Engineer: The target is ribosome-binding factor A from Ruthia magnifica subsp. Calyptogena magnifica: MLEQTSYRVERISELIRRELTLLLKTTTKDPRLSGVMITDVLASRDLSSAKVFYTVTKEDRTVVEPILSKASGFFRSRLSKTLDLRHTPALGFIFDSASNTGARIEQLLSKL

The starting design is a 78-residue minibinder: SPTPFQRYMELLIIVIQTLRRNAATDDEEEHAELRVEFREFIAMAEEFMGEADEGDPEQAKVKRFLQKVVRAVKKHLA

Predicted structure:
């Protein structure tokens, strides 16, 4: 029962993650974003919002965070067009560490 | 070219997405596709681990974590 609801949300979350990763590689021209990696996306159950987790490999997160925040509308507009979603979630960018990513993997491994 | 840390993060991102898709479906055709993806992950992770500099404490740490992940995935595939 929870898996069916989670399936649609997880599928859309993965589509968002893939598209944002592509947009960062191909469309953004700001060199300060060149080291940003999208590590996870968690869309809300009603798809009104999505938490976009990212990490940094070049610039400090204090440099990157305001740039991503200001660009959230641009990313949302591109997602709406590319994914043909009736309602495109509003994006919130949240810094994510490698250790947090590892903890998520351990939890997912327990479900095997 | 990607740094060792970037390569490590790419492996973690890949396996998270594969694990989530695996948990989100009970369809046998999707699970068969996921088994292929898990095997691809194992190959990439083992290549990275074979290249890791054991003298670098950070690379040794990430290698140990990847070994744990690979072991769990292999057990699932068996």
């Amino acid at each position: 029962m929870l898996e069916q609801t989670s399936y649609r949300v997880e599928r859309i979350s993965e589509l968002i993650r893939r598209e944002l990763t592509l947009l960062l590689k191909t469309t953004t021209k700001d060199p300060r974003l060149s080291g940003v990696m999208i590590t996870d996306v968690l869309a809300s159950r009603d798809l009104s919002s999505a938490k976009v987790f990212y990490t940094v490999t070049k610039e400090d997160r204090t440099v990157v965070e305001p740039i991503l925040s200001k660009a959230s509308g641009f990313f949302r507009s591109r997602l709406s067009k590319t994914l043909d979603l009736r309602h495109t979630p509003a994006l919130g960018f949240i810094f994510d560490s490698a250790s947090n990513t590892g903890a998520r993997i351990e939890q997912l491994l327990s479900k095997l | 070219s990607p740094t060792p840390f970037q390569r490590y993060m790419e492996l973690l991102i890949i396996v998270i997405q594969t694990l989530r898709r695996n948990a989100a479906t009970d369809d046998e055709e999707e699970h068969a596709e996921l088994r292929v993806e898990f095997r691809e992950f194992i190959a990439m992770a083992e290549e990275f681990m074979g290249e890791a500099d054991e003298g670098d404490p950070e690379q040794a740490k990430v290698k140990r974590f990847l070994q744990k992940v690979v072991r769990a995935v292999k057990k699932h595939l068996a």

Where do they meet?

Analyst: Binder helix 1 runs from the target's Met37 and Thr57, along a helix bearing Ile105, Leu108, Leu109 and Leu112, to a charged area around Glu10, Glu14 and Asp40. Binder helix 3 flanks the same leucine-rich helix. All structures and binding changes here come from computational scoring of predicted interfaces, not from measurement.

Engineer: What does alanine 72 to leucine do in helix 3?

Analyst: Predicted binding is essentially unchanged. Alanine already touches the target's Leu109, and the larger leucine finds no additional partner. The start remains the working design, which only takes up mutations that improve on it.

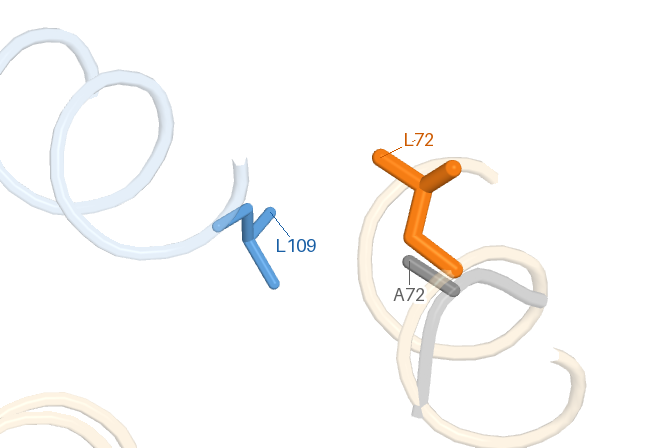
Alanine 72 to leucine beside target Leu109, with the old side chain gray, the new one orange and the target blue. Only one of the repeated predictions is pictured each time, with dashes for its possible hydrogen bonds; a bond that most other predictions lack is treated as absent in the text.

Engineer: And lysine 68 to methionine, one turn away?

Analyst: The two designs are about level by the score. A salt bridge with the target's Glu106 gives way to nonpolar contact with its Leu109, while binder Arg21 pairs with target Glu14. These gains and losses may cancel.

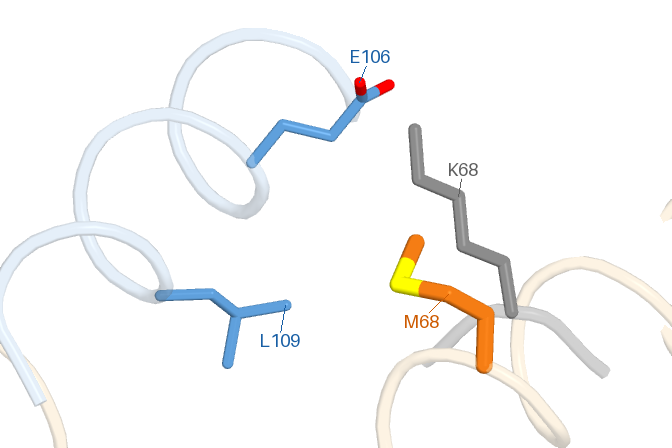
Lysine 68 to methionine, with target Glu106 and Leu109.

Engineer: What about glutamine 17 to isoleucine, leucine 19 to tyrosine and lysine 68 to arginine together?

Analyst: They are expected to hurt badly. The original residues meet the target's Glu14 and Arg17, its leucine cluster and its Glu106, respectively. The variant cannot be placed reliably, so there are no new contacts to interpret, and no single mutation can be blamed.

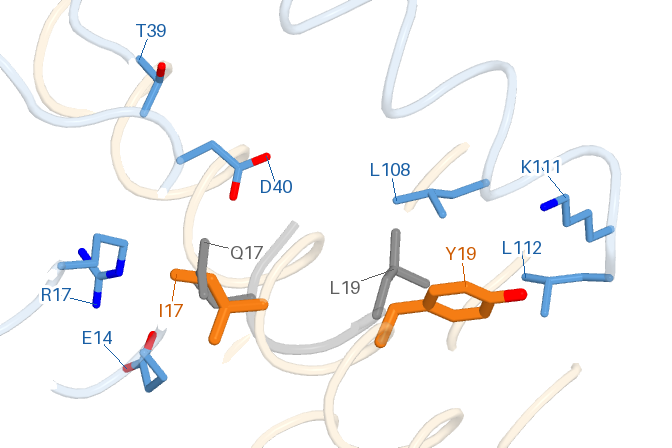
Leucine 19 to tyrosine and glutamine 17 to isoleucine, with target Glu14, Arg17, Leu108 and Leu112.

Engineer: How does glutamate 10 to aspartate fare in binder helix 1?

Analyst: It leaves predicted binding about the same. Glutamate rests against the target's Met37 and the shorter aspartate hardly reaches it, suggesting this contact contributes little.

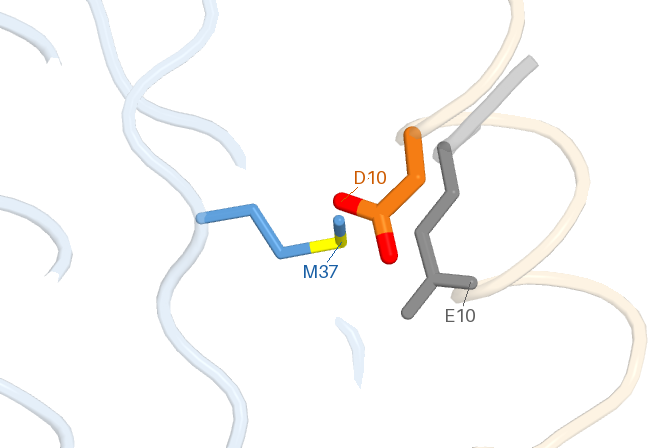
Glutamate 10 to aspartate, near target Met37.

Engineer: Suppose a trial combines glutamine 17 to lysine, leucine 19 to glutamate and alanine 72 to isoleucine.

Analyst: Predicted binding is greatly reduced. Lys17 keeps target Glu14 but loses Arg17, Glu19 loses target Leu109, and Ile72 adds target Leu112. Binder Val69 also leaves target Ile105. Placing a charge among leucines is a plausible cost, though this trial doesn't isolate it.

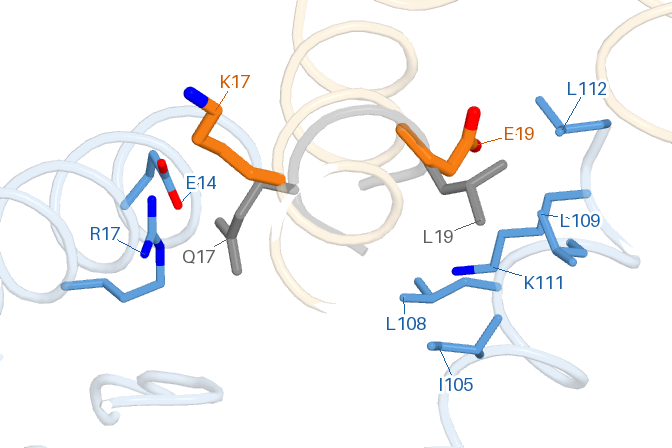
Glutamine 17 to lysine and leucine 19 to glutamate, with target Glu14, Arg17, Leu108, Leu109 and Leu112.

Engineer: What happens with arginine 20 to lysine, in helix 1?

Analyst: That is expected to enhance affinity, and Lys20 enters the working design. Arginine forms a salt bridge with the target's Asp40 but only touches its Glu10. Lysine bridges to both, while still touching target Leu108 and lying near the like-charged Arg104. Its compact charged tip probably fits better between the acids.

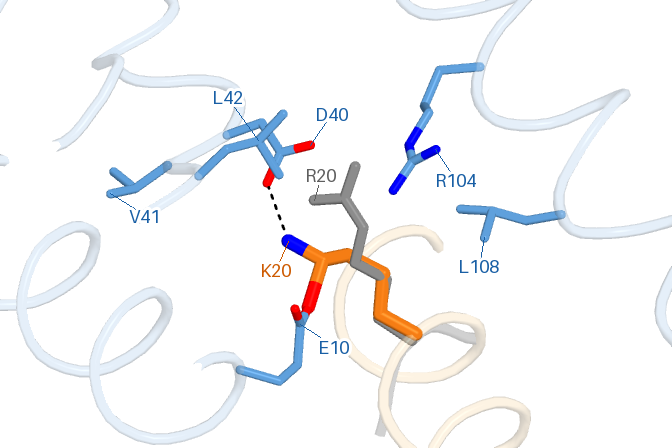
Arginine 20 to lysine, with target Glu10, Asp40, Arg104 and Leu108.

Engineer: And histidine 76 to phenylalanine, near the end of helix 3?

Analyst: It is expected to make little difference. Either ring lies against the target's Leu112, and the more hydrophobic one reaches nothing new. His76 stays.

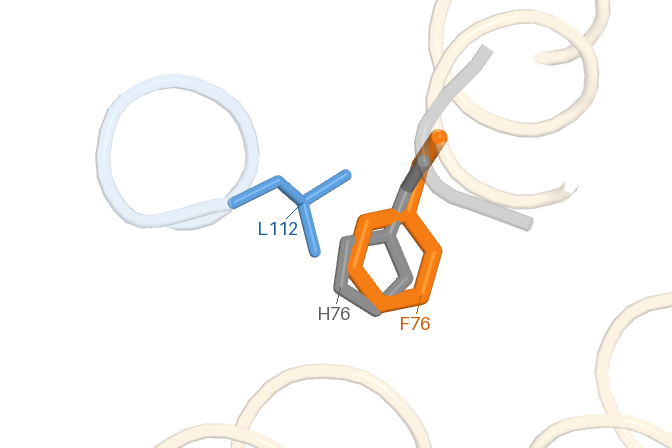
Histidine 76 to phenylalanine, beside target Leu112.

Engineer: What does leucine 19 to proline do?

Analyst: It is predicted to diminish binding sharply. Leucine nestles among the target's Leu108, Leu109 and Leu112, whereas the proline variant has no dependable modelled position. Proline lacks the backbone hydrogen that helices use for bonding, so it probably distorts helix 1 as well as removing nonpolar bulk.

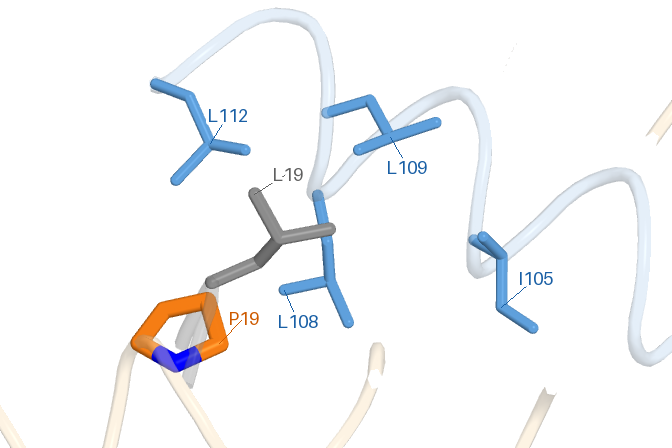
Leucine 19 to proline, with target Ile105, Leu108, Leu109 and Leu112.

Engineer: How about glutamine 6 to asparagine, early in helix 1?

Analyst: That variant is inferior by the score. Glutamine touches the target's Met37 and hydrogen-bonds to its Thr57, while asparagine merely touches Thr57. Binder Phe5 and Met9 lose target Ala98, and Met9 also loses Thr101. Being one carbon shorter seems to loosen this end of the interface.

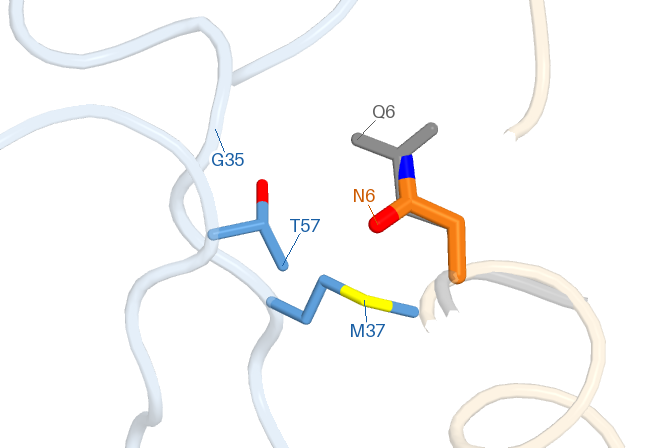
Glutamine 6 to asparagine, with target Gly35, Met37 and Thr57.

Engineer: And leucine 12 to glutamate, further along?

Analyst: This mutation is expected to reduce affinity. Leucine lies against the target's Thr101 and Ile105. Glutamate keeps Ile105 and hydrogen-bonds to Thr101, but binder Met9 loses target Ala98 and Thr101. The new bond probably cannot repay the cost of partly burying a charge.

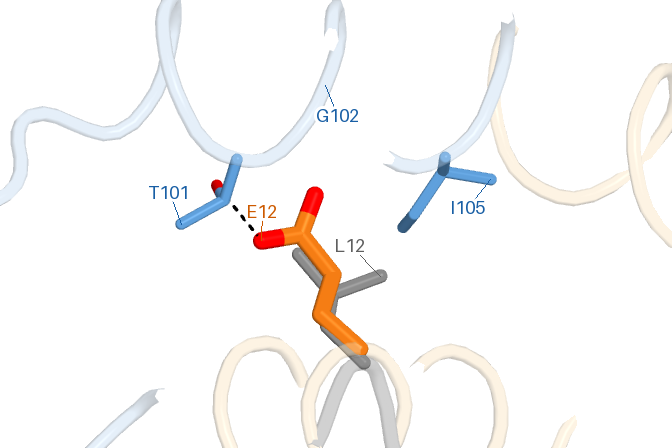
Leucine 12 to glutamate, with target Thr101, Gly102 and Ile105.

Engineer: What comes of leucine 19 to valine?

Analyst: Predicted binding is reduced. Valine retains the target's Leu108 and Leu112 but misses Leu109. Binder Ile16 picks up target Leu108, while binder Val69 loses target Ile105. Being hydrophobic appears insufficient here without leucine's reach.

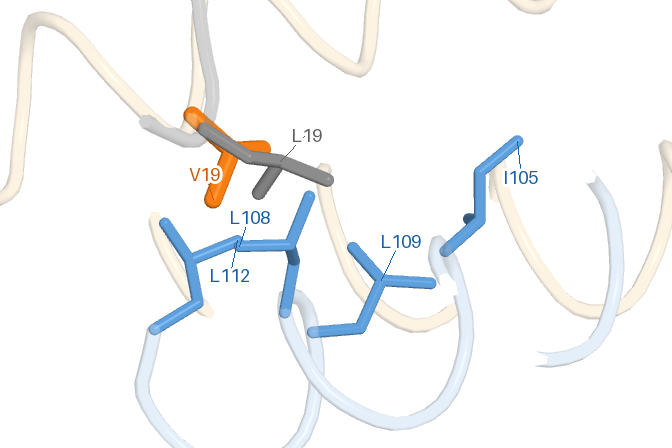
Leucine 19 to valine, with target Ile105, Leu108, Leu109 and Leu112.

Engineer: And glutamine 17 to glycine, within helix 1?

Analyst: It is predicted to boost binding, so Gly17 joins the working design. Glutamine leans on the target's Glu14, which glycine only grazes. Binder Ile16 gains target Arg104 and Leu108, and binder Arg21 gains target Tyr7, although binder Phe5 and Val15 lose contacts. Glycine usually destabilizes helices, but removing this side chain may let its neighbours settle closer.

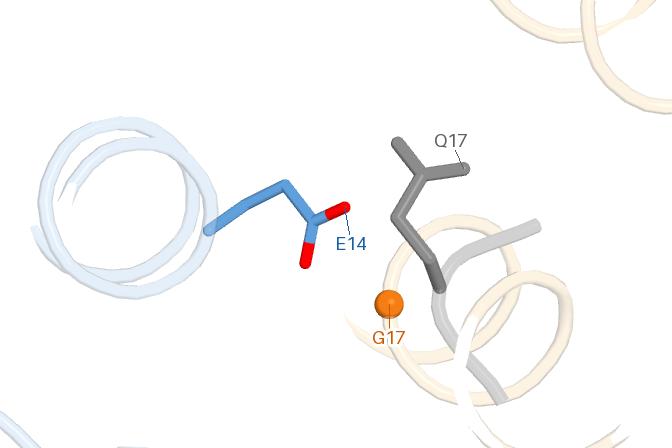
Glutamine 17 to glycine, beside target Glu14.

Engineer: What about isoleucine 13 to valine, leucine 19 to glutamate and phenylalanine 65 to tyrosine?

Analyst: The combination is far inferior by the score. The binder shifts: Val13 loses target Met37, Glu19 trades target Leu109 for Lys111, and Tyr65 loses target Glu106. Glutamate again sits among leucines, but any of these mutations could contribute.

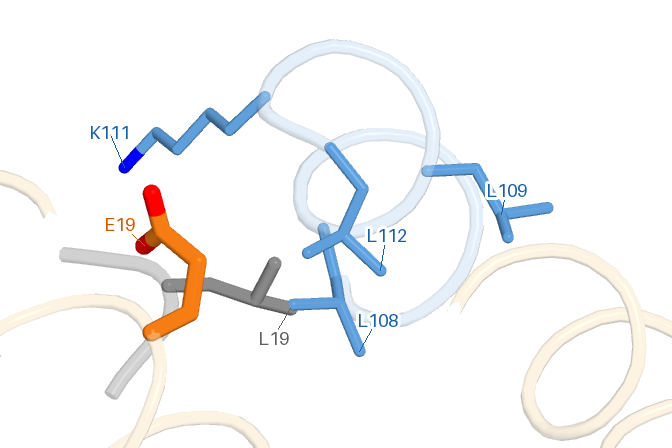
Leucine 19 to glutamate, with target Leu108, Leu109, Lys111 and Leu112.

Engineer: How does arginine 21 to methionine fare, late in helix 1?

Analyst: It is expected to reduce affinity greatly. Arginine spans the target's Tyr7, Glu10, Arg11 and Glu14, despite the nearby positive Arg18. Methionine keeps only Arg11 and Glu14. Binder Lys20 also loses its salt bridge to target Glu10, though binder Glu30 gains one to target Arg11. A long, positive side chain seems to suit these glutamates.

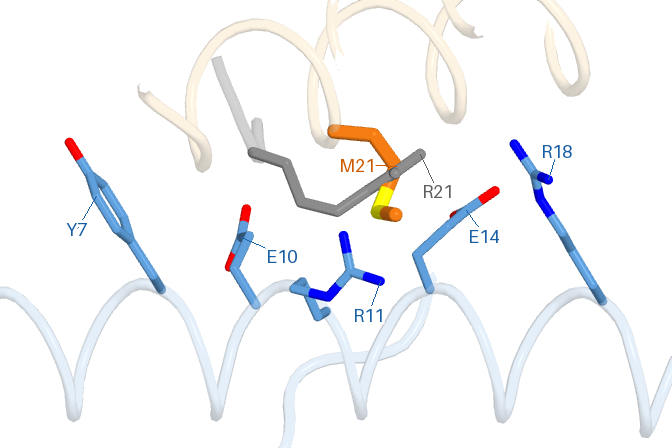
Arginine 21 to methionine, with target Tyr7, Glu10, Arg11, Glu14 and Arg18.

Engineer: And glutamate 30 to tyrosine, in helix 2?

Analyst: Predicted binding holds steady, so Glu30 stays. Both side chains touch the target's Tyr7. Binder Asp26 gains a backbone hydrogen bond to target Glu3, perhaps offset by their negative charges coming together.

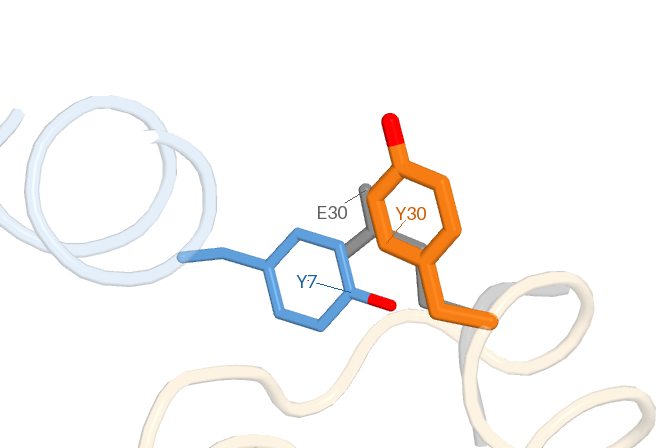
Glutamate 30 to tyrosine, beside target Tyr7.

Engineer: What about isoleucine 13 to lysine, phenylalanine 65 to tryptophan and histidine 76 to phenylalanine?

Analyst: Together they are predicted to diminish binding severely. Ile13 normally meets target Arg17, Met37 and Thr39, Phe65 meets target Gly102, Ile105 and Glu106, and His76 meets target Leu112. No trustworthy arrangement emerges for the variant. Phe76 alone is neutral in its earlier trial, so suspicion falls on the charge at 13, the bulk at 65, or both.

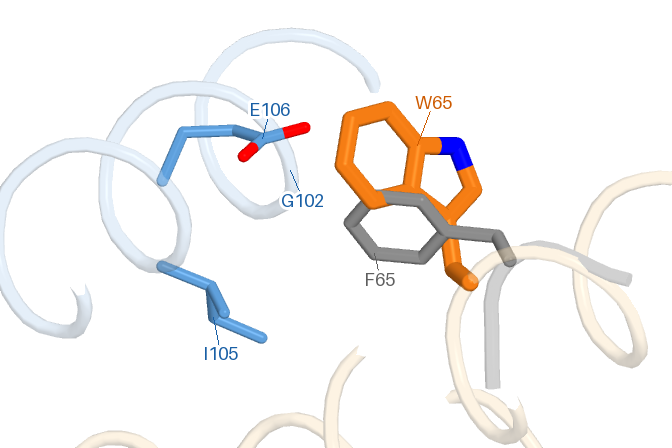
Phenylalanine 65 to tryptophan, overlaid on the working design's pose, with target Gly102, Ile105 and Glu106.

Engineer: And glutamine 6 to glutamate, isoleucine 16 to leucine and alanine 23 to leucine, all in helix 1?

Analyst: Predicted binding is improved, and all three enter the working design. Glu6 preserves glutamine's contacts, including the hydrogen bond to target Thr57. Leu16 keeps target Arg104 and Ile105 and exchanges Leu108 for Asp40. Leu23 rests on target Leu108 and Lys111, where alanine only brushes Lys111. A closer fit may explain the gain, but this trial cannot divide the credit.

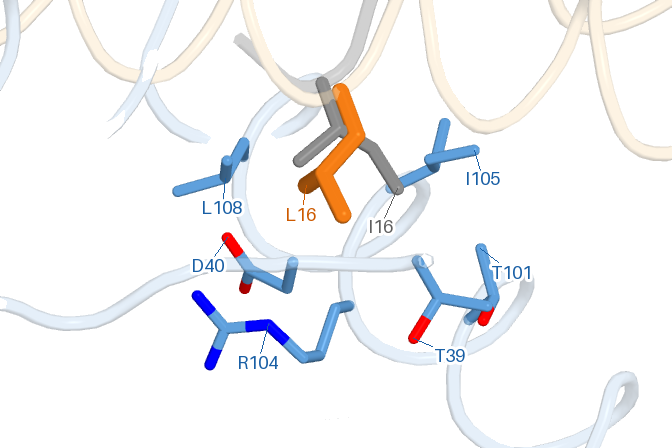
Isoleucine 16 to leucine, with target Asp40, Arg104, Ile105 and Leu108.

Engineer: What follows from glutamate 6 to glutamine, leucine 23 to alanine and valine 73 to threonine?

Analyst: Expected affinity is about the same, so the working design stands. Gln6 keeps the same partners, Ala23 gives up most contact with target Leu108 and Lys111, and Thr73 in helix 3 loses valine's faint touch on target Leu109. Undoing the mutations at 6 and 23 costs little, which points to Leu16 for the previous gain, although the mutation at 73 clouds that inference.

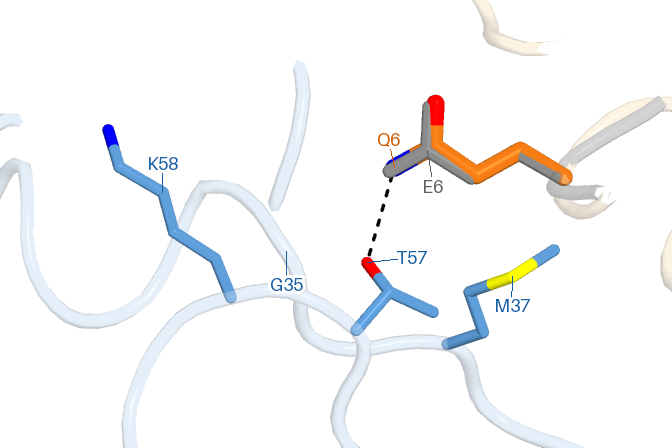
Glutamate 6 to glutamine, with target Met37, Thr57 and Lys58.

Engineer: And alanine 43 to arginine, in helix 2?

Analyst: It is expected neither to help nor to hurt. Neither residue makes a lasting contact with the target, and Ala43 stays.

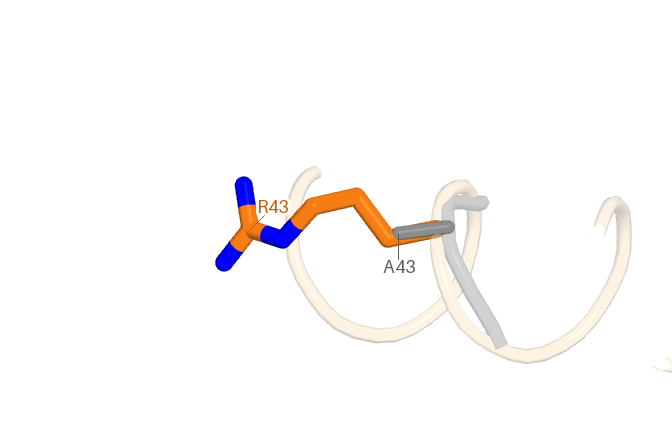
Alanine 43 to arginine, with no target residue close enough to draw.

Engineer: Which design ranks highest overall?

Analyst: The one carrying Glu6, Leu16, Gly17, Lys20 and Leu23. It is far superior to the start by the score, and its interface is predicted with confidence: SPTPFERYMELLIIVLGTLKRNLATDDEEEHAELRVEFREFIAMAEEFMGEADEGDPEQAKVKRFLQKVVRAVKKHLA

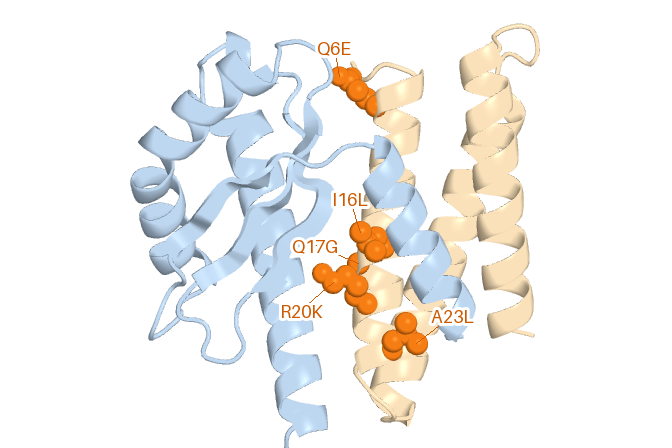
The final complex, with the target pale blue, the binder pale orange and side chains that differ from the start as orange spheres.

Engineer: What does this target want from a binder?

Analyst: The predictions favor an interface carried by binder helix 1. Its nonpolar middle uses Leu12 and probably Leu16 against target Ile105, with Leu19 reaching the target's Leu108, Leu109 and Leu112. Its positive end places Lys20 between target Glu10 and Asp40, and Arg21 beside target Glu10 and Glu14. Glycine is preferred to glutamine at 17, and position 6 suits glutamine or glutamate, both long enough to hydrogen-bond to target Thr57.

They disfavor shortening the side chain at 6, glutamate at 12, valine or proline at 19, and methionine at 21. Charges at 13 or 19 and larger rings at 65 are suspect, though seen only in combinations. Making binder positions 68, 72 or 76 more hydrophobic brings no predicted gain.